The target is the type-2 KH domain of the GTPase Era from Syntrophus aciditrophicus. The site of interest spans helices, loops and neighbouring strands, with both hydrophobic and charged side chains. The binder is a 124-residue nanobody whose three binding loops are CDR1, CDR2 and CDR3.

Target sequence: THKEIPYSSAVVVDAFKEDEARNLIRISATINVEKESQKGIIIGKKGTMLKEIGTRARVDMEKFFATRIFLELFVRVRK

Starting nanobody: EVQLVESGGGLVKPGGSLRLSCAASGFTFSDYAMAWFRQAPGKEREFVSAINAFGSTRYADSVKGRFTISRDNAKNSLYLQMNSLRAEDTAVYYCAADSTGNYQTLEYGGADYWGQGTLVTVSS

Folding the sequences together gives this model.
């Protein structure tokens, strides 16, 4: 990724669905972190970092797949 | 060009119910995540509930089991059904929208558009 994610985090793609009717690909993904403090860093003040991460990832994916992308990102603390 | 207009606020007794509506225009409603926030006098605006473009919902702990968020994409409308109302629910309730569709961004207050608010007063 262009922005660094903390070393202890992991990204899991939860869903990847083509929607031919809307001519887009729906992707849901989870960023797993170990601690609440790491979650706060990735989300950022008023969610601005998570929004920026998602926007950049969506733009990159739209270039790669040459189609519209709906990208949903979640940050979750895992045990 | 973008408008979010809340309605349905009013005075209600504790234990009562109220349904808020938010009429949206100026954007493709079905592509946006939508949320409700509230702000009591002298307090910071706080997250109440969110619904993403595909119908998945989130609620603040303080309202879980009492409030239900829903959307009607055909009517470009967002709703909040509030049951078992308490005095601490008294606030101005705001409708919010975010183009990323990501409700965690909304949960932390990162919305592209906000409504003007509708007042809910819970008092005997």
């Amino acid at each position: 990724t262009h922005k660094e994610i903390p070393y202890s985090s992991a990204v899991v793609v939860d869903a990847f669905k083509e929607d031919e009717a809307r001519n887009l690909i729906r992707i849901s993904a989870t960023i797993n972190v170990e601690k609440e403090s790491q979650k706060g860093i990735i989300i950022g003040k008023k969610g601005t970092m998570l929004k920026e991460i998602g926007t950049r990832a969506r733009v990159d994916m739209e270039k790669f797949f040459a189609t519209r992308i709906f990208l949903e990102l979640f940050v979750r603390v895992r045990k | 060009e973008v408008q979010l207009v809340e309605s349905g606020g009013g005075l209600v007794k504790p234990g009562g119910s109220l349904r808020l509506s938010c009429a949206a225009s100026g954007f493709t409603f079905s592509d946006y995540a939508m949320a409700w926030f509230r702000q009591a006098p002298g307090k910071e605006r706080e997250f109440v509930s969110a619904i993403n473009a595909f119908g998945s919902t989130r609620y603040a702990d303080s309202v879980k089991g009492r409030f239900t968020i829903s959307r009607d994409n055909a009517k470009n409308s967002l709703y909040l059904q509030m049951n078992s109302l308490r005095a601490e629910d008294t606030a101005v309730y705001y409708c919010a929208a975010d183009s990323t569709g990501n409700y965690q961004t909304l949960e932390y207050g990162g919305a592209d558009y906000w409504g003007q608010g509708t007042l809910v007063t819970v008092s005997s």

Numbering runs sequentially along each chain, without an antibody scheme, and substitutions always refer to the binder. All structures and binding outcomes here are computed, not measured. Each candidate is built on, and compared with, the best design so far, called the working design. Initially this is the starting nanobody, which cannot be placed reliably on the target.

The first candidate makes A53S in CDR2, where the alanine has no assignable contacts. Its predicted affinity stays about level with the working design. The added hydroxyl leaves the binding mode unresolved and is not kept.

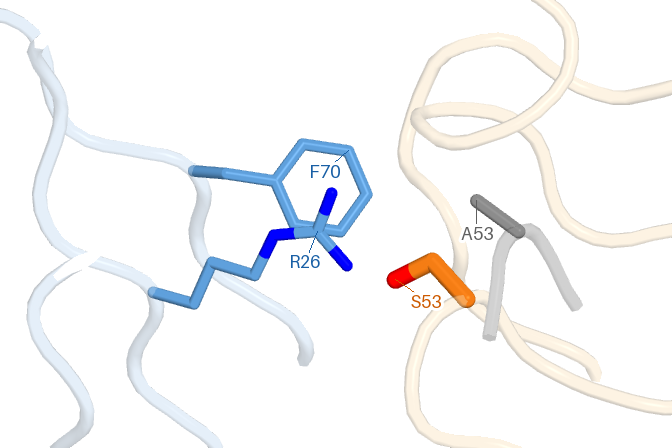
A53S near target R26 and F70, with the old side chain gray, the new one orange and target residues blue. Dashes in these pictures mark polar contacts in a single prediction; the description keeps to bonds found in a majority of the models.

Next, the binder is altered by G101Y, at a CDR3 glycine that also has no known partner. Its modelled grip remains much as it was. Even a large aromatic ring here yields no clear placement, so glycine stays.

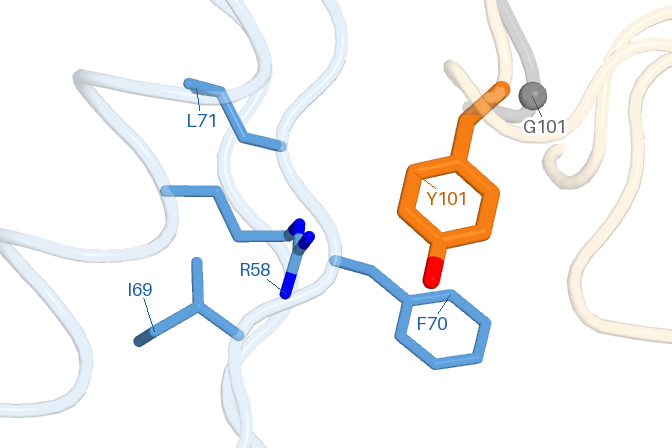
G101Y with target R58, I69, F70 and L71.

N52L replaces a CDR2 asparagine, again without defined contacts. Carrying it, the modelled complex appears more stable than the working design. The nanobody now takes a definite position, with L52 against target E72. Leucine may suit the carbon stretch of that glutamate, since even charged side chains offer nonpolar surface. N52L is carried forward.

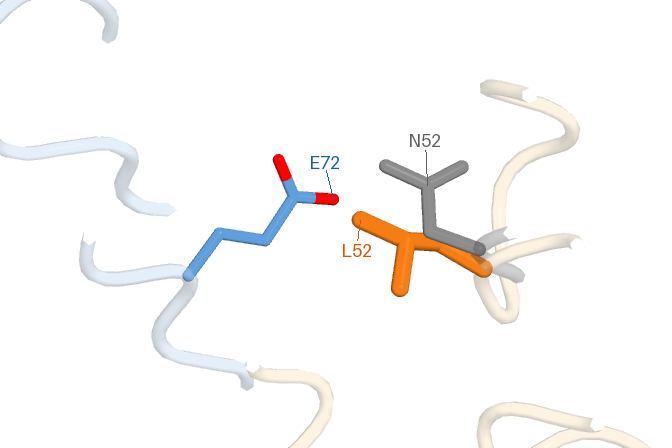
N52L beside target E72.

N102I removes a CDR3 asparagine that rests on target L50 and hydrogen-bonds to the backbone of target L73. This variant's predicted affinity sinks below the working design, and its placement becomes uncertain. An isoleucine side chain cannot hydrogen-bond, and in this version of the loop it apparently gains too little in exchange. N102 stays.

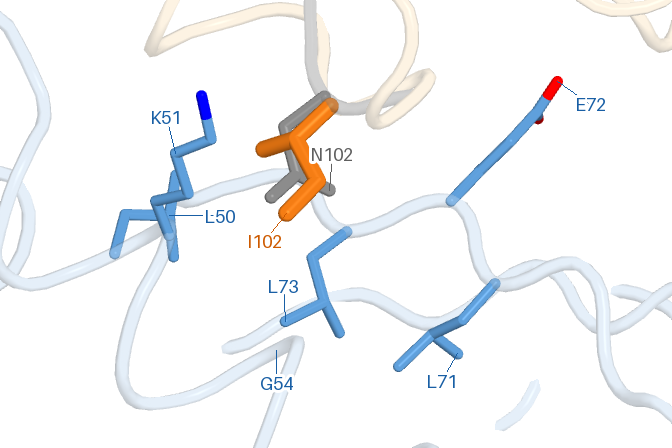
N102I among target L50, K51, G54, L71, E72 and L73.

The next candidate combines R58Y, S99Q and G110N. Binder R58 in CDR2 has no steady partner, while in CDR3 S99 grazes target K51 and G110 shares a backbone-to-backbone hydrogen bond with target K46. The predicted grip loosens, leaving no dependable arrangement. Glycine allows backbone angles that other residues resist, which might matter at 110, but the three effects cannot be separated. None is kept.

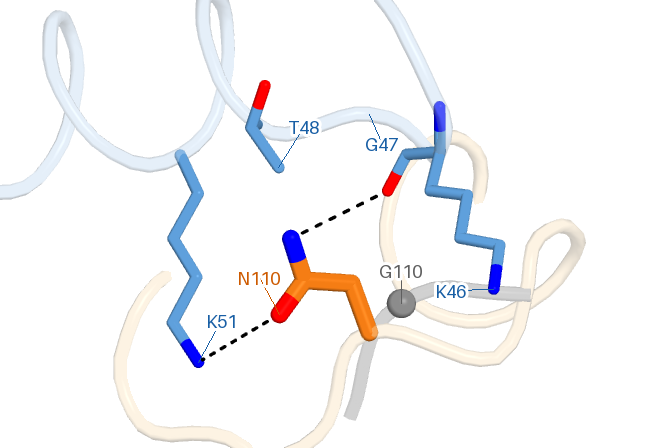
G110N near target K46, G47, T48 and K51.

A53V, T100S and G101N come together. A53 lies on target F70, T100 in CDR3 leans on target K51, and G101 brushes target E72. The computed complex appears about as stable as the working design. V53 and S100 keep the same partners, and N101 only skims target L71 and E72. Such similar contacts fit the level result, and the working design is unchanged.

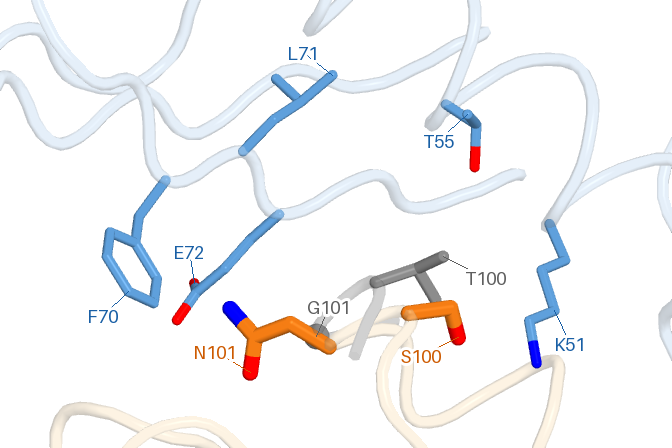
T100S and G101N with target K51, T55, F70, L71 and E72.

T105I, G110L and D112E all fall in CDR3. T105 sits against target G47 and K51 and hydrogen-bonds to the G47 backbone, G110 bonds to target K46, and D112 forms a salt bridge with target K51. Predicted affinity falls far below the working design, with no reliable placement. Losing the hydroxyl, restricting the backbone or lengthening the acid could each be responsible. All three are dropped.

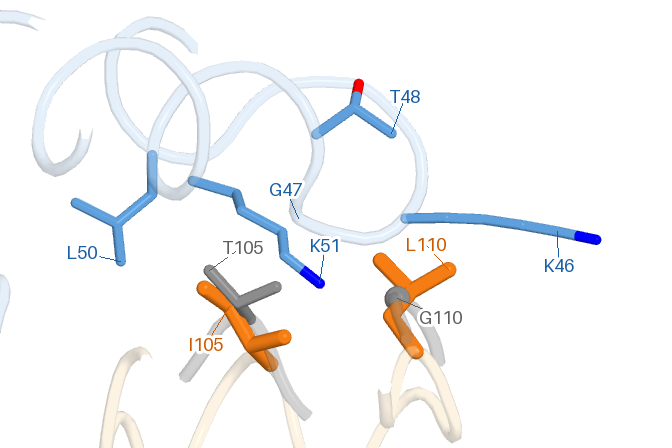
T105I and G110L with target K46, G47, T48, L50 and K51.

The binder is now altered by just A53V and T100S, at the residues touching target F70 and K51. Its predicted grip tightens. Both contacts persist, and binder N102 gains packing against target L73. Valine may cover the phenylalanine ring better, or the smaller serine may let CDR3 settle. The earlier candidate with this pair differed only by G101N, which therefore seems to cancel the benefit in that setting. A53V and T100S are carried forward.

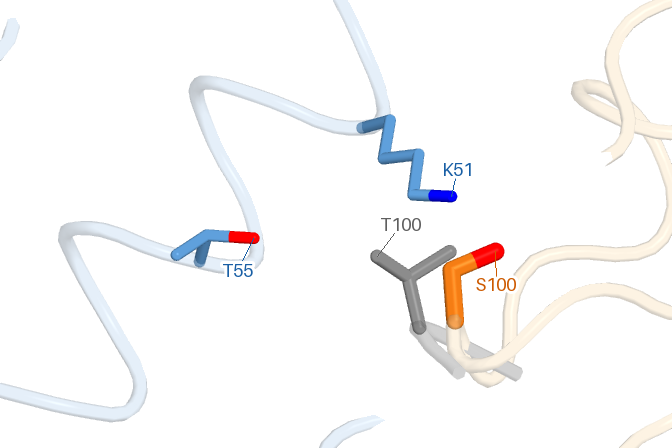
T100S beside target K51 and T55.

V53L, G101A and D112P change the valine on target F70, the glycine lightly touching target F70 through L73, and the aspartate paired with target K51. The modelled complex appears far less stable than the working design and has no settled arrangement. Proline removes the charge and constrains the backbone, making it a plausible cause, although added bulk at the other positions could contribute. The candidate is discarded.

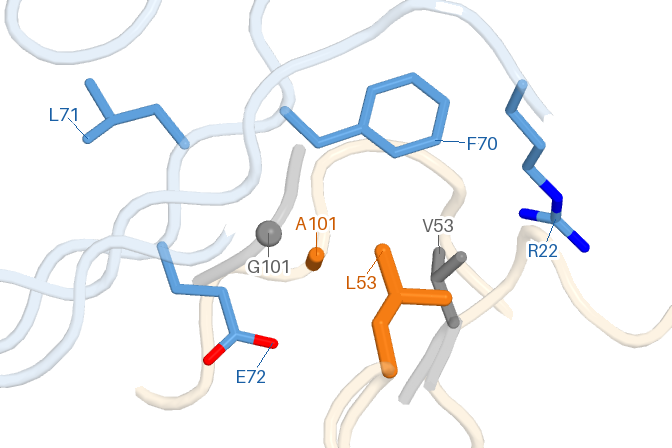
V53L and G101A with target R22, F70, L71 and E72.

Next come V53S, F54Y and S99A. V53 contacts target F70, its neighbour F54 lies against target R22, R26 and F70, and S99 grazes target K51. Affinity is predicted to drop below the working design. S53 hardly reaches F70, Y54 loses R22, A99 has no steady partner, and binder N102 stops packing against target L73. Thinner hydrophobic cover around F70 is a reasonable explanation, though no single substitution is isolated. None is retained.

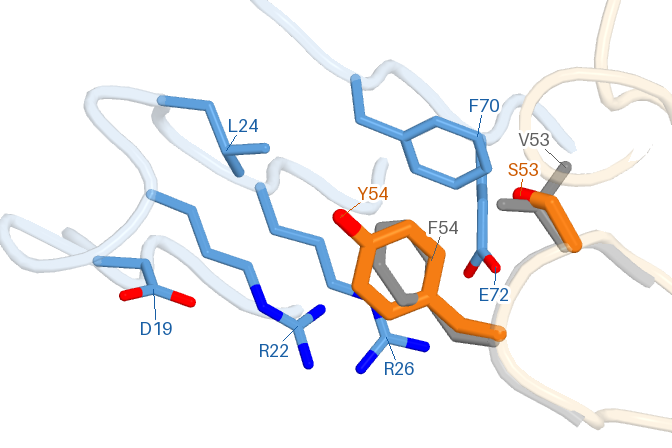
F54Y and V53S with target D19, R22, L24, R26, F70 and E72.

S99R alone replaces the serine that brushes target K51. The modelled grip stays about as it was. R99 lies along target R58 and forms a salt bridge with target E62, but sits close to the positive charges of target R58 and R68. Elsewhere, binder L52 regains contact with target E72, while T105 loses its hold on target G47. Gains and costs seem to balance, so serine stays.

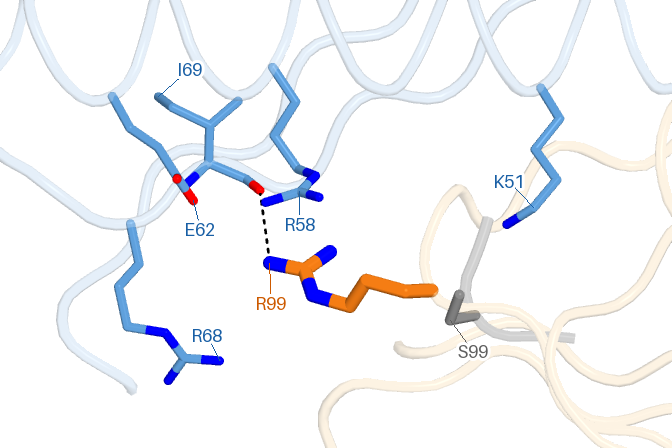
S99R among target K51, R58, E62, R68 and I69.

N102I and T105V make two CDR3 positions hydrophobic. N102 touches target L50 and L73, T105 touches target G47 and K51, and they hydrogen-bond to the L73 and G47 backbones respectively. Carrying the pair, the computed complex appears less stable than the working design, and its geometry is uncertain. The loop may be giving up polar anchors without seating their replacements. The pair is set aside.

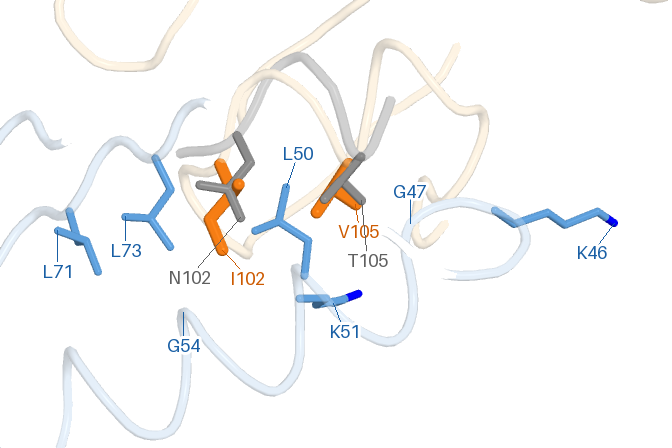
N102I and T105V with target K46, G47, L50, K51, G54, L71 and L73.

The following candidate makes G101N, N102I and T105V, replacing the same two anchors plus the glycine that skims target F70 through L73. Its predicted affinity rises above the working design. I102 packs against target L50 and L73, and V105 against target L50 and K51. Binder L52 picks up target E72 and F54 picks up target L24, while Y103 loses target F74.

Only G101N separates this candidate from the previous one, yet N101 merely grazes target L71 and E72, so its contacts do not explain the reversal. Perhaps it favors a loop shape that suits I102 and V105 but not their polar predecessors. A substitution's value can depend on its neighbours, and all three are carried forward together.

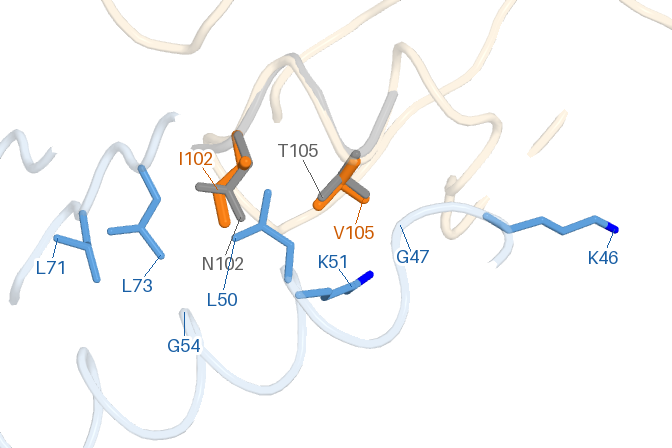
N102I and T105V in the candidate containing G101N, with target K46, G47, L50, K51, G54, L71 and L73.

The binder is next altered by R58W, S99R and Y108N. Binder R58 just reaches target F74, S99 grazes target K51, and Y108 in CDR3 rests on target I43 and K46. The predicted grip tightens. W58 packs against F74, N108 keeps the tyrosine's partners, and R99 lies on target R58 despite their like charges, while binder S100 eases off K51. Aromatic packing by tryptophan is an attractive explanation, especially as S99R alone was neutral earlier, but it is not tested separately. All three join the working design.

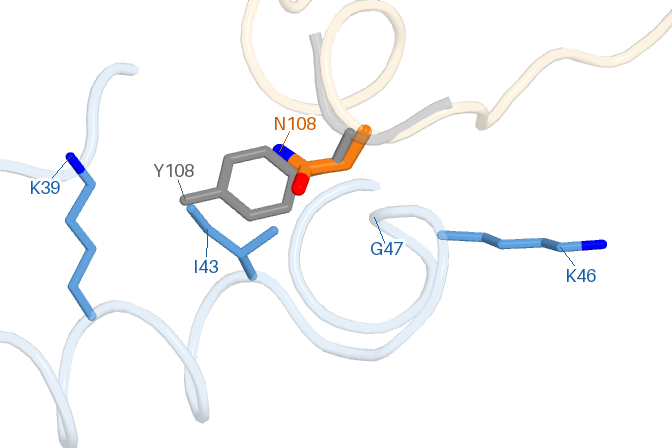
Y108N near target K39, I43, K46 and G47.

Q104D, N108Q and G110D follow. Q104 in CDR3 touches target I43, F74 and V75 and hydrogen-bonds to the V75 backbone, N108 contacts target I43 and K46, and G110 bonds to the K46 backbone. The modelled complex appears far less stable than the working design, with no trustworthy placement. Aspartate at 104 is shorter and lacks glutamine's side-chain hydrogen-bond donor, though losing glycine 110 could matter as much. The candidate is rejected.

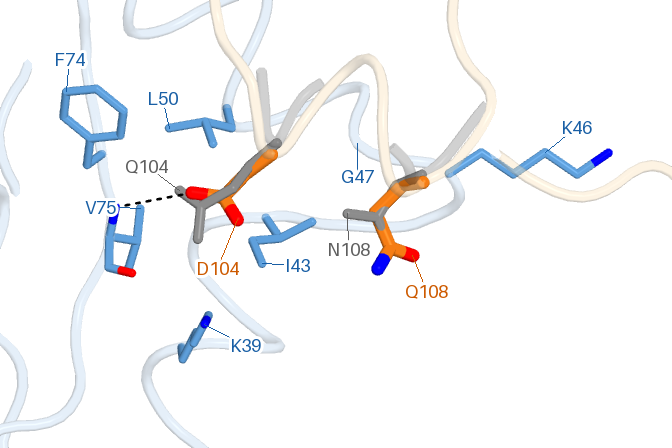
Q104D and N108Q with target K39, I43, K46, G47, L50, F74 and V75.

S100W, V105E and G110Q replace a serine lightly touching target K51, T55 and L71, the valine on target L50 and K51, and the glycine bonded to target K46. Predicted affinity sinks far below the working design, and no clear binding mode remains. Crowding by tryptophan, a charge against L50 and a less flexible backbone are all possible causes. None is adopted.

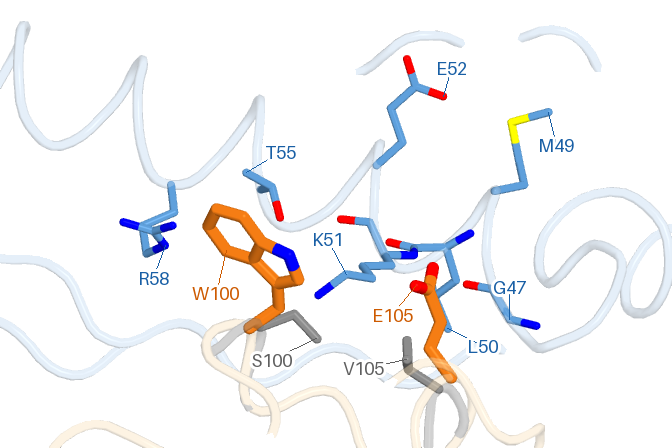
V105E and S100W, laid onto the earlier design's pose, with target G47, M49, L50, K51, E52, T55 and R58.

The best design overall therefore carries N52L, A53V, R58W, S99R, T100S, G101N, N102I, T105V and Y108N. It is predicted to bind far better than the start, through a confidently modelled interface.

Final nanobody: EVQLVESGGGLVKPGGSLRLSCAASGFTFSDYAMAWFRQAPGKEREFVSAILVFGSTWYADSVKGRFTISRDNAKNSLYLQMNSLRAEDTAVYYCAADRSNIYQVLENGGADYWGQGTLVTVSS

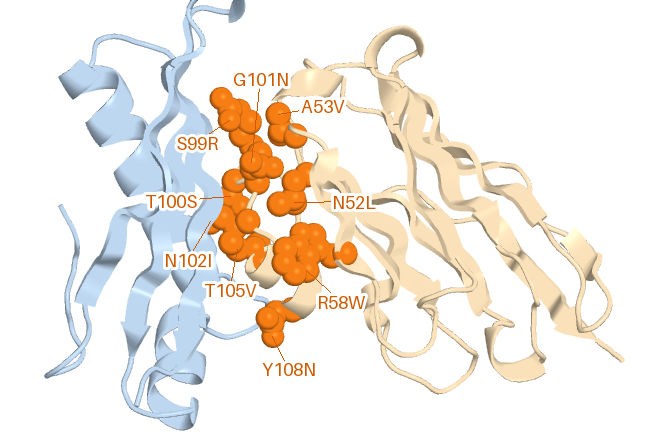
The whole final complex, with the target pale blue, the binder pale orange and side chains that differ from the start as orange spheres.

Against this target, the predictions favor hydrophobic cover supported by polar anchors. In CDR2, that means valine at 53 and phenylalanine at 54 around target F70, with tryptophan at 58 joining CDR3's Y103 on target F74. Leucine at 52 first gives a defined placement, although its own contact comes and goes. In CDR3, branched hydrophobic residues at 102 and 105 cover target L50, a pairing favored only alongside asparagine at 101.

The anchors are binder Q104 and G110, which hydrogen-bond to the target backbone at V75 and K46, binder D98 and D112, which pair with target K51, and D31 in CDR1, which pairs with target R68. Positions 99 and 108 appear more tolerant of different side chains.

The predictions argue against replacing G110 or D112, since every candidate that does so fares worse. They also disfavor acids at 104 or 105 and more polar residues around target F70. Each of these warnings rests on combined substitutions, so the share due to any one position remains uncertain.